Researcher: The target is a nucleotidyltransferase domain-containing protein from an Anaerolineae bacterium, and the binder is a 63-residue minibinder.

Target sequence: MTMYVTKAESVLDVSSIQAALLPYFAAQDGIAVAYLFGSFARGQASALSDIDIAILLEPPLDAAARFSLRLRVTKDIKALMGDQEIDTIVLNDVPLALSYRVIRDGVVLHCRDEQMRIEWTASTVSRYLDFKPFMDRHEQAVLDRVRRGDLLYGYNPHRGSIDRYLQLRERFDRNAETDPR

Starting binder: MELIGEKTIQGYRLEVYLRDDGSVLAIIYDPEGNRYDFDLDNYEAYKRDEQHIIQYIDMLIYL

Predicted complex (target, then binder):
Amino acid sequence: MTMYVTKAESVLDVSSIQAALLPYFAAQDGIAVAYLFGSFARGQASALSDIDIAILLEPPLDAAARFSLRLRVTKDIKALMGDQEIDTIVLNDVPLALSYRVIRDGVVLHCRDEQMRIEWTASTVSRYLDFKPFMDRHEQAVLDRVRRGDLLYGYNPHRGSIDRYLQLRERFDRNAETDPR
Amino acid sequence: MELIGEKTIQGYRLEVYLRDDGSVLAIIYDPEGNRYDFDLDNYEAYKRDEQHIIQYIDMLIYL
């Protein structure tokens, strides 16, 4: 038996992913729209990047059916894409901020129902723009409490609460440690 | 302070308390039972931001 090291490592980019996955999604009843999102869609992927897939499902299956479909799509795409890690999300089930990011940055892989896509996009953008000012005010208030050391003692504590606030702080100010005031 | 409302929205349990000064404390439990407290200026502000609070907690949980 002879082992070969092949030079068949393909350049994985948006166009090649779209070409590989279009026939699959075109055959999938019940999936109104499929998106590629994440680092590949932003043009920032490395050799180790996951392929991030979002699907918008036709209305409405129950939660168990949506979960089963997500698993099946993940498995099928892994079989099609070889060694890449695949992450699949269902837009119907994820937080508004993630849905908005998919709409903003994602590339449509296949669309079976263009009117549903347009309506979902408009609704998601409208809801996100309504939400964002609240998110920004609250995040700032939490960061202020963390900086003062006043965070939430005396309320019901919960696991991960402080860590989540510190993650938000890092997203807000990447240079907090280099610009003390 | 007085409990003035209790409901479930999208798997979250919300308990709304009115303070003597008219401010509102919203205590929210996510589906895993973690507690989040939100102070609002009054009941009208709470009603305006009720869904925003849920959307914010959804984002935190996803992280």

Modeller: All structures and binding changes here are computational predictions, not observations.

Researcher: The first step is E44D+I53Y+Q55Y+L63R. How does it fare?

Modeller: Predicted affinity is lower, and the variant has no reliable placement. In the starting binder, helix residues I53 and Q55 rest against the target's F134 and F131, while E44 has no lasting contact. Terminal L63 grazes the target's Q167, L168 and R171. Two tyrosines may crowd the phenylalanines, or arginine may repel R171, but these effects can't be separated.

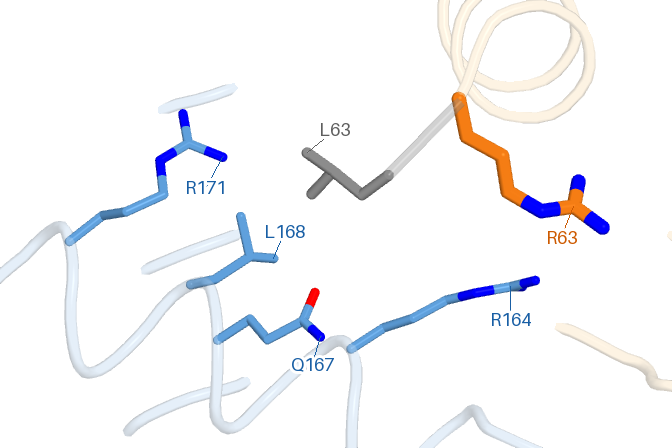
L63R is overlaid on the starting pose near target R164, Q167, L168 and R171, with the old side chain gray, the new one orange and target residues blue. These views use one predicted model apiece and draw its polar contacts as dashes; a bond that most other predictions lack is treated as absent in the text.

Researcher: What about M59W alone?

Modeller: It is predicted to weaken binding. The binder's helical M59 nestles against the target's A97, M135 and L168. With tryptophan the pose becomes uncertain, so perhaps the rigid ring fits this arrangement less easily than flexible methionine.

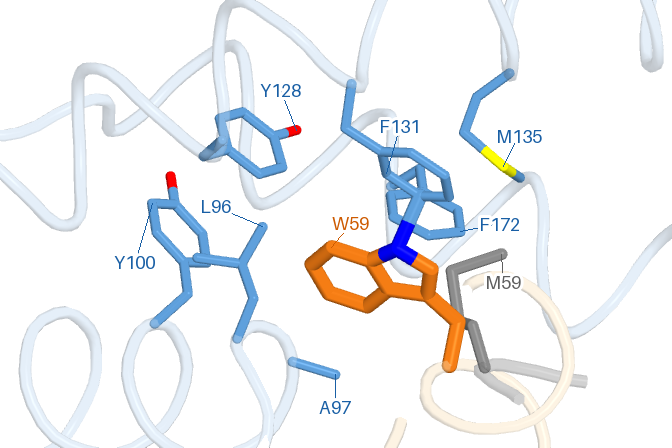
M59W is shown with target A97, Y100, Y128, F131 and M135.

Researcher: And Y36E+Y56H+L60F+Y62F?

Modeller: That comes out behind in the prediction, without a dependable pose. In the parent sequence, Y36 on the fourth strand hydrogen-bonds to target R164. On the helix, Y56 lies against target F131, F134, M135 and H138, L60 against L168, and Y62 against P95 and L98. Histidine might cover the broad patch under Y56 poorly, though any of the four changes could contribute.

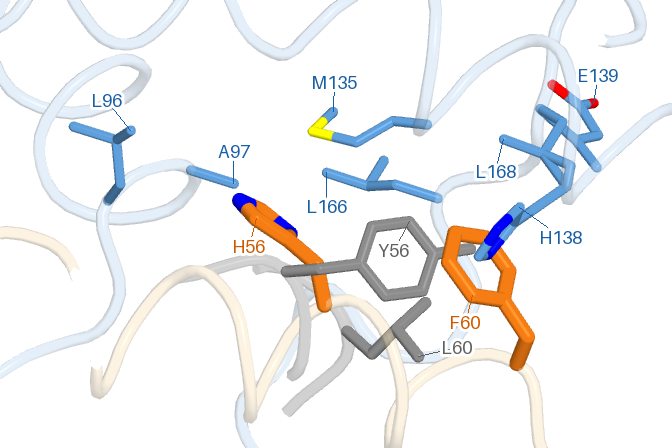
Y56H and L60F appear with target A97, M135, H138 and L168.

Researcher: What happens with N34D+Y36L+D37N+F38Y?

Modeller: The modelled interaction gets weaker, and its geometry is unresolved. All four lie on the binder's fourth strand, where N34 touches target H158, D37 skims Y155, and F38 meets F134 and H138. Leucine cannot make Y36's hydrogen bond to target R164, which is one possible cost.

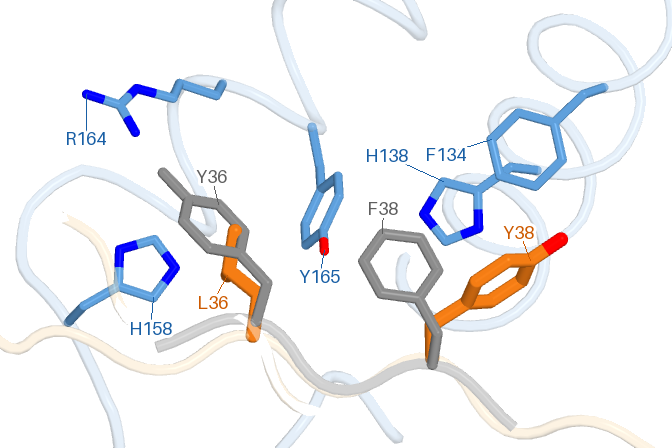
F38Y and Y36L are overlaid on the parent pose beside target F134, H138 and R164.

Researcher: How does D49K+I53V+Y56Q+D58H compare?

Modeller: Predicted affinity falls, with no trustworthy pose. The binder's D49 touches target F134 and forms a salt bridge with R137, which lysine's positive charge rules out. The changes at I53 and Y56 also reduce the nonpolar surface facing target F134, whereas D58 only brushes P95. Charge and packing are both plausible causes.

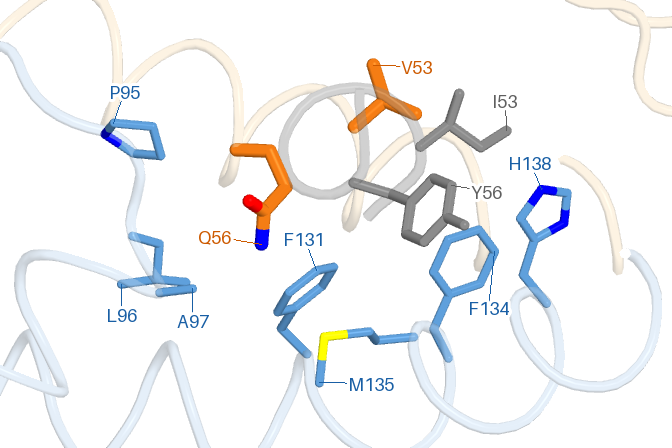
Y56Q and I53V are placed on the parent pose with target F131, F134, M135 and H138.

Researcher: Next is F38Y+M59G+L60F+Y62F. What does that do?

Modeller: It is predicted to weaken binding, and the model can't settle on a placement. Glycine removes the side chain that meets target A97, M135 and L168, and tends to destabilize helices. That is a reasonable suspect, but the other three changes also alter binder residues touching the target.

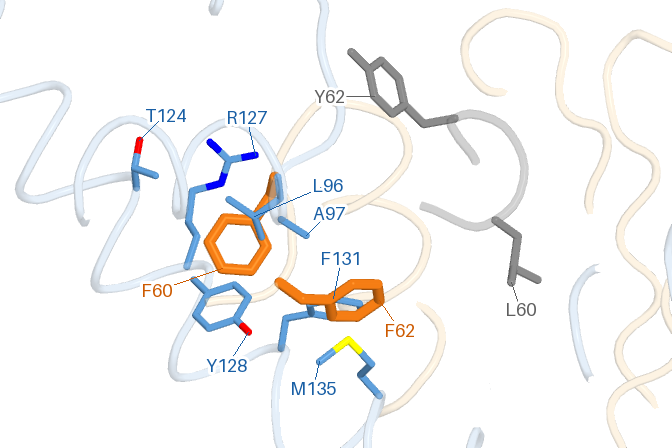
Y62F and L60F are superimposed on the parent pose with target L96, A97, Y128 and F131.

Researcher: What about D39E+Q55D+D58Y+L63R?

Modeller: This variant comes out behind in the prediction, so the starting binder remains the parent sequence. Its D39 has no persistent target contact, Q55 leans on target F131, and D58 and L63 are peripheral. Both variants containing L63R have lost, but without a credible pose or a single change, I can't blame the arginine.

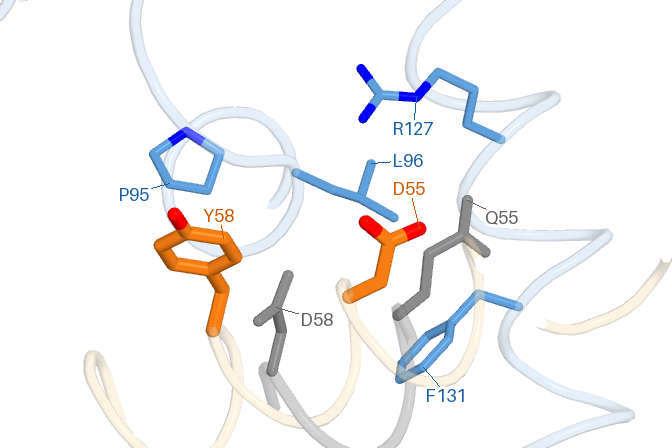
Q55D and D58Y are shown with target P95, L96, R127 and F131.

Researcher: And Y36E+Q55D+M59W+L63E?

Modeller: The modelled interaction gets much stronger, and this becomes the parent sequence. The binder shifts on the target. W59 keeps methionine's contacts with target A97 and M135, gives up L168, and gains Y100, Y128 and F131, an aromatic pocket well suited to a large ring. Binder E36 hydrogen-bonds to target H138 and touches Y155, replacing tyrosine's bond to R164. Binder D55 adds target L96 to its F131 contact, and E63 now lies lightly against R101.

Researcher: But M59W lost on its own.

Modeller: Yes, and Y36E and Q55D each appeared in a losing combination. The tryptophan may need the shifted pose to fit, so the credit belongs to the four changes together.

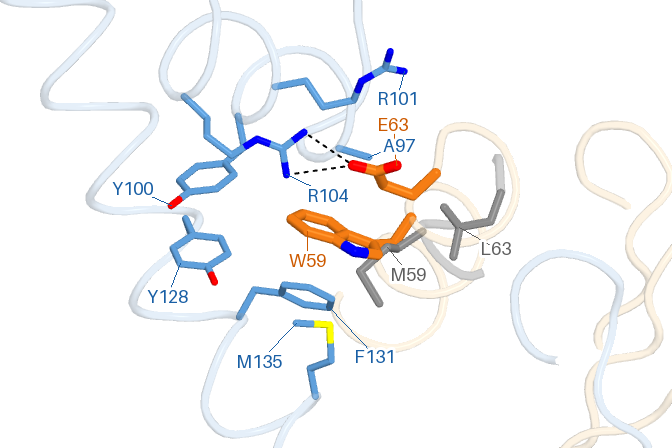
M59W and L63E are shown with target A97, Y100, R101, Y128, F131 and M135.

Researcher: From that parent sequence, how does E36D+F38M+H52Q+E63S do?

Modeller: Predicted affinity is far lower, with no clear pose. The changes disturb two hydrogen bonds, binder E36 to target H138 and binder H52 to target D130. They also remove the F38 ring from target F134 and H138, and the charge at position 63. The individual costs are unknown.

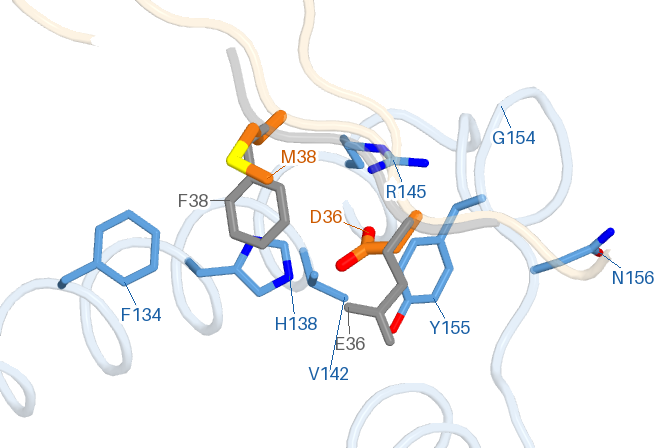
E36D and F38M are overlaid on the parent pose near target F134, H138 and Y155.

Researcher: Y56F removes just a hydroxyl. Does that matter?

Modeller: It comes out behind in the prediction. The binder's ring still meets target F131 and H138, but loses M135. Tyrosine's polar tip may help seat the ring in this partly polar patch.

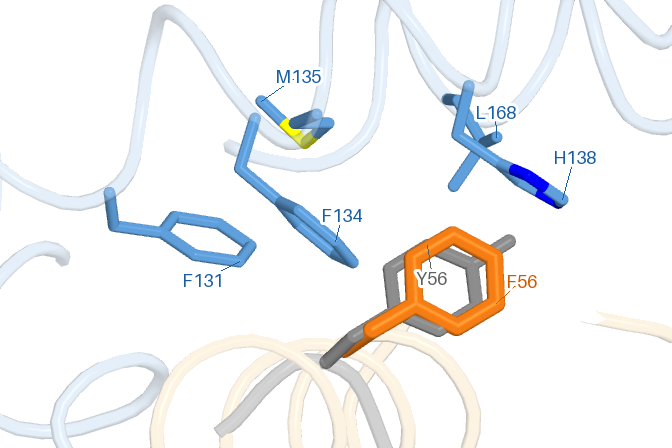
Y56F is shown among target F131, F134, M135 and H138.

Researcher: What does H52Y do?

Modeller: It is predicted to weaken binding sharply. Tyrosine on the binder's helix still touches target F131 and F134 and lies against D130, but histidine's hydrogen bond to D130 is gone. Aromatic contact apparently can't replace a well-placed donor.

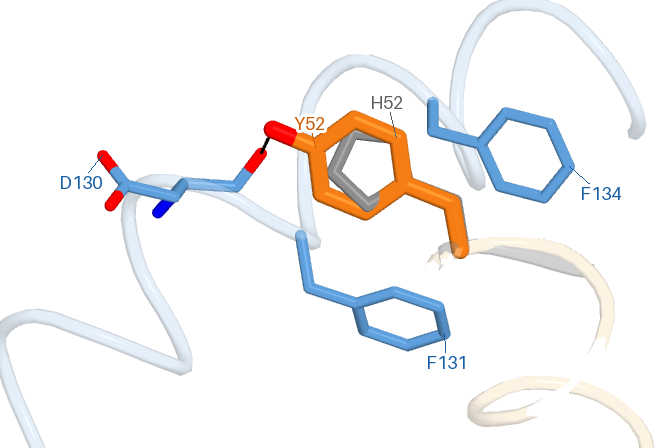
H52Y is shown beside target D130, F131 and F134.

Researcher: And H52F?

Modeller: The modelled interaction gets much weaker, and here even the placement is in doubt. Phenylalanine has no side-chain donor for target D130. Together with tyrosine, this suggests that the site needs histidine's compact shape and hydrogen bonding.

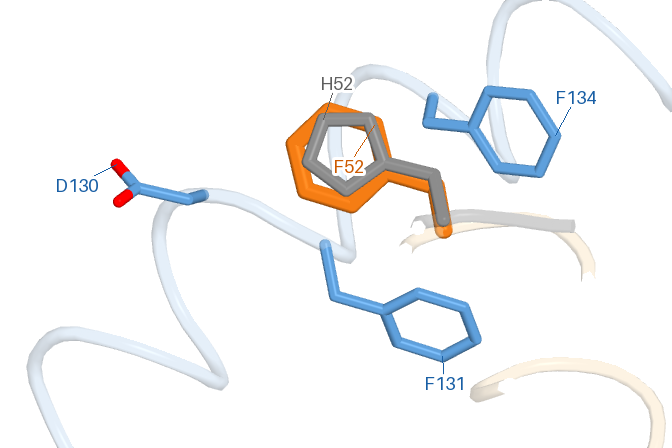
H52F appears with target D130, F131 and F134.

Researcher: How about E36M?

Modeller: Predicted affinity drops steeply. Methionine reaches target H138 from the binder's strand, but loses the hydrogen bond to it and the contact with Y155. Since the two side chains are of similar length, the carboxylate is probably what matters.

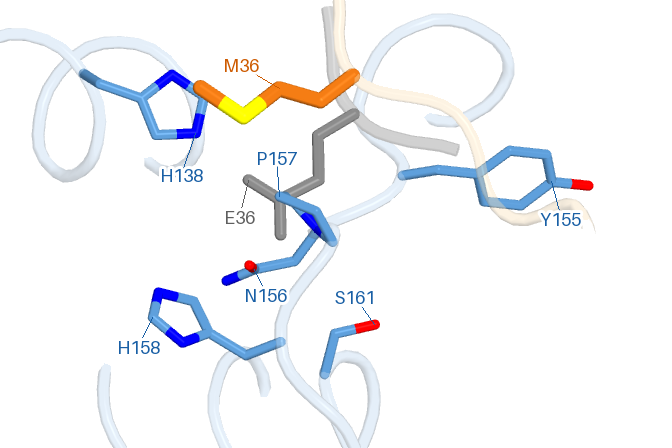
E36M is shown with target H138, Y155 and S161.

Researcher: What happens with D49V?

Modeller: It comes out far behind in the prediction, lacking a reliable pose. In the parent sequence, D49 touches target F134 and pairs with R137. Valine can't form that salt bridge and suits helices poorly, either of which might contribute.

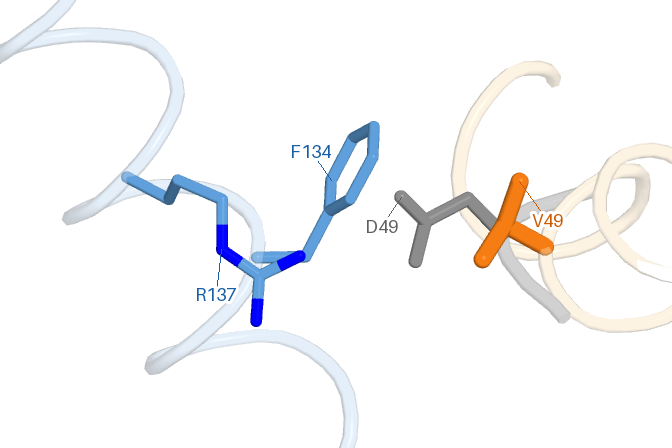
D49V is shown next to target F134 and R137.

Researcher: And D37H?

Modeller: That is predicted to weaken binding greatly, and the pose is uncertain. Binder D37 only skims target H138, R145, G154 and Y155, so its contacts don't explain so large a loss. Negative charge near R145 may help, or histidine may be too bulky.

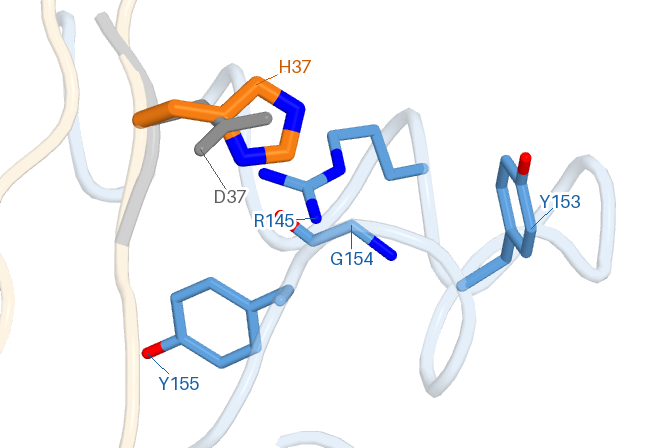
D37H is overlaid on the parent pose near target R145, Y153, G154 and Y155.

Researcher: What about E36R+F38I+D55W+L60M?

Modeller: The modelled interaction becomes far weaker, with no convincing placement. Arginine reverses the charge facing target H138, and isoleucine removes the binder's ring beside F134. Tryptophan adds bulk where D55 meets target L96 and F131, while L60, now against target H158, changes more mildly. The loss of E36 fits the methionine result but isn't isolated here.

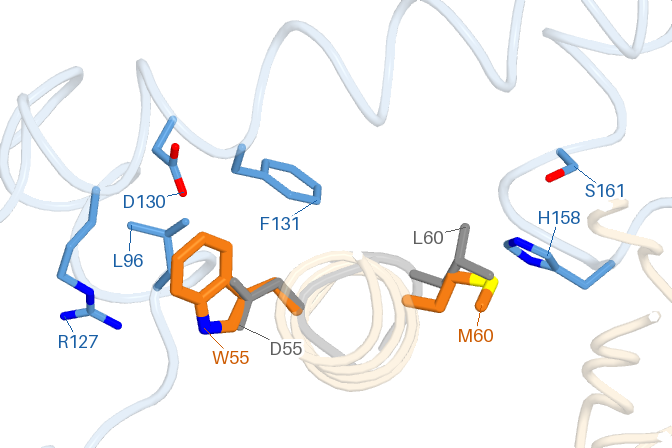
D55W and L60M are placed on the parent pose with target L96, F131 and H158.

Researcher: How does D30T fare?

Modeller: Predicted affinity is higher, and the change is carried into the parent sequence. D30, on the binder's third strand, brushes target H158 and R159, while threonine makes no lasting target contact. The contacts don't account for the gain. Threonine favors strands more than aspartate does, so the benefit may be indirect.

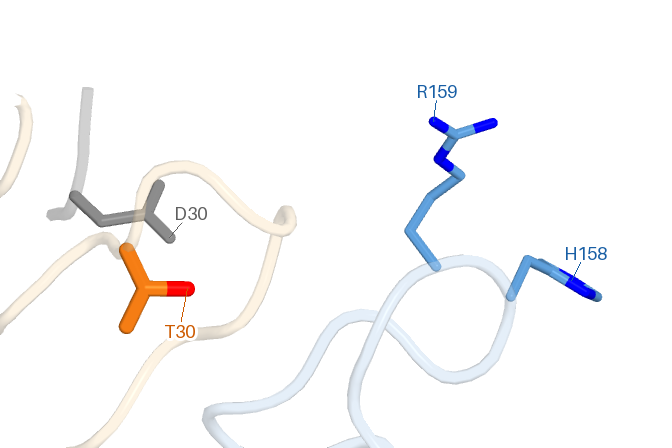
D30T is shown near target H158 and R159.

Researcher: And E36D+D37E+F38Y+I53V?

Modeller: Conservative as they look, these changes come out far behind in the prediction and leave the pose unresolved. In this parent sequence, E36 both hydrogen-bonds to target H138 and forms a salt bridge with R164, and aspartate may be too short for that. Binder F38 and I53 both meet target F134, and D37 lies loosely near R145, so altered fit there could also contribute.

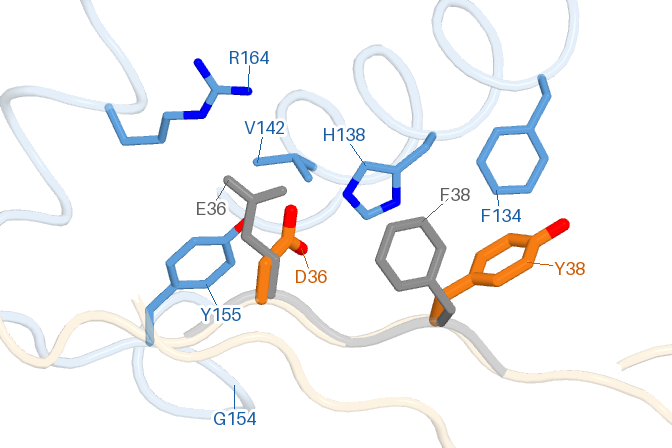
E36D and F38Y are overlaid on the parent pose with target F134, H138, Y155 and R164.

Researcher: Which design is best overall?

Modeller: The one carrying D30T+Y36E+Q55D+M59W+L63E. It has a confidently modelled interface and far higher predicted affinity than the starting binder.

Its sequence is: MELIGEKTIQGYRLEVYLRDDGSVLAIIYTPEGNREDFDLDNYEAYKRDEQHIIDYIDWLIYE

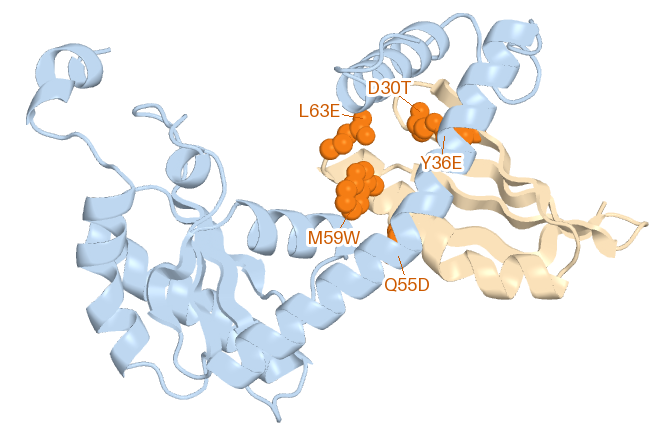
The final complex shows the target in pale blue and the binder in pale orange, with side chains that differ from the start as orange spheres.

Researcher: What does this target want from a binder?

Modeller: The predictions favor a helix that covers the target's nonpolar patch with rings. Binder W59 fills the pocket of A97, Y100, Y128, F131 and M135, though it helped only alongside other changes. Binder Y56 lies over F131, M135 and H138 and, in the final model, hydrogen-bonds to R164. The binder's F38, D49 and I53 surround target F134, while D55, D58 and Y62 cover the stretch from target P95 to L98.

Around that core, they favor precise polar partners: histidine at binder position 52 for target D130, and glutamate at 36 for H138 and R164. In the final model, binder N34 also hydrogen-bonds to the backbone of target G160 and S161, and E63 pairs with R164 and R171, though neither position was changed alone. Threonine is preferred to aspartate at binder position 30.

They also favor keeping the binder's aspartates at 37 and 49, although the salt bridge from 49 is absent in the final model. The changes to avoid are larger rings at 52, losing the hydroxyl at 56, and nonpolar replacements for the acids at 36 and 49.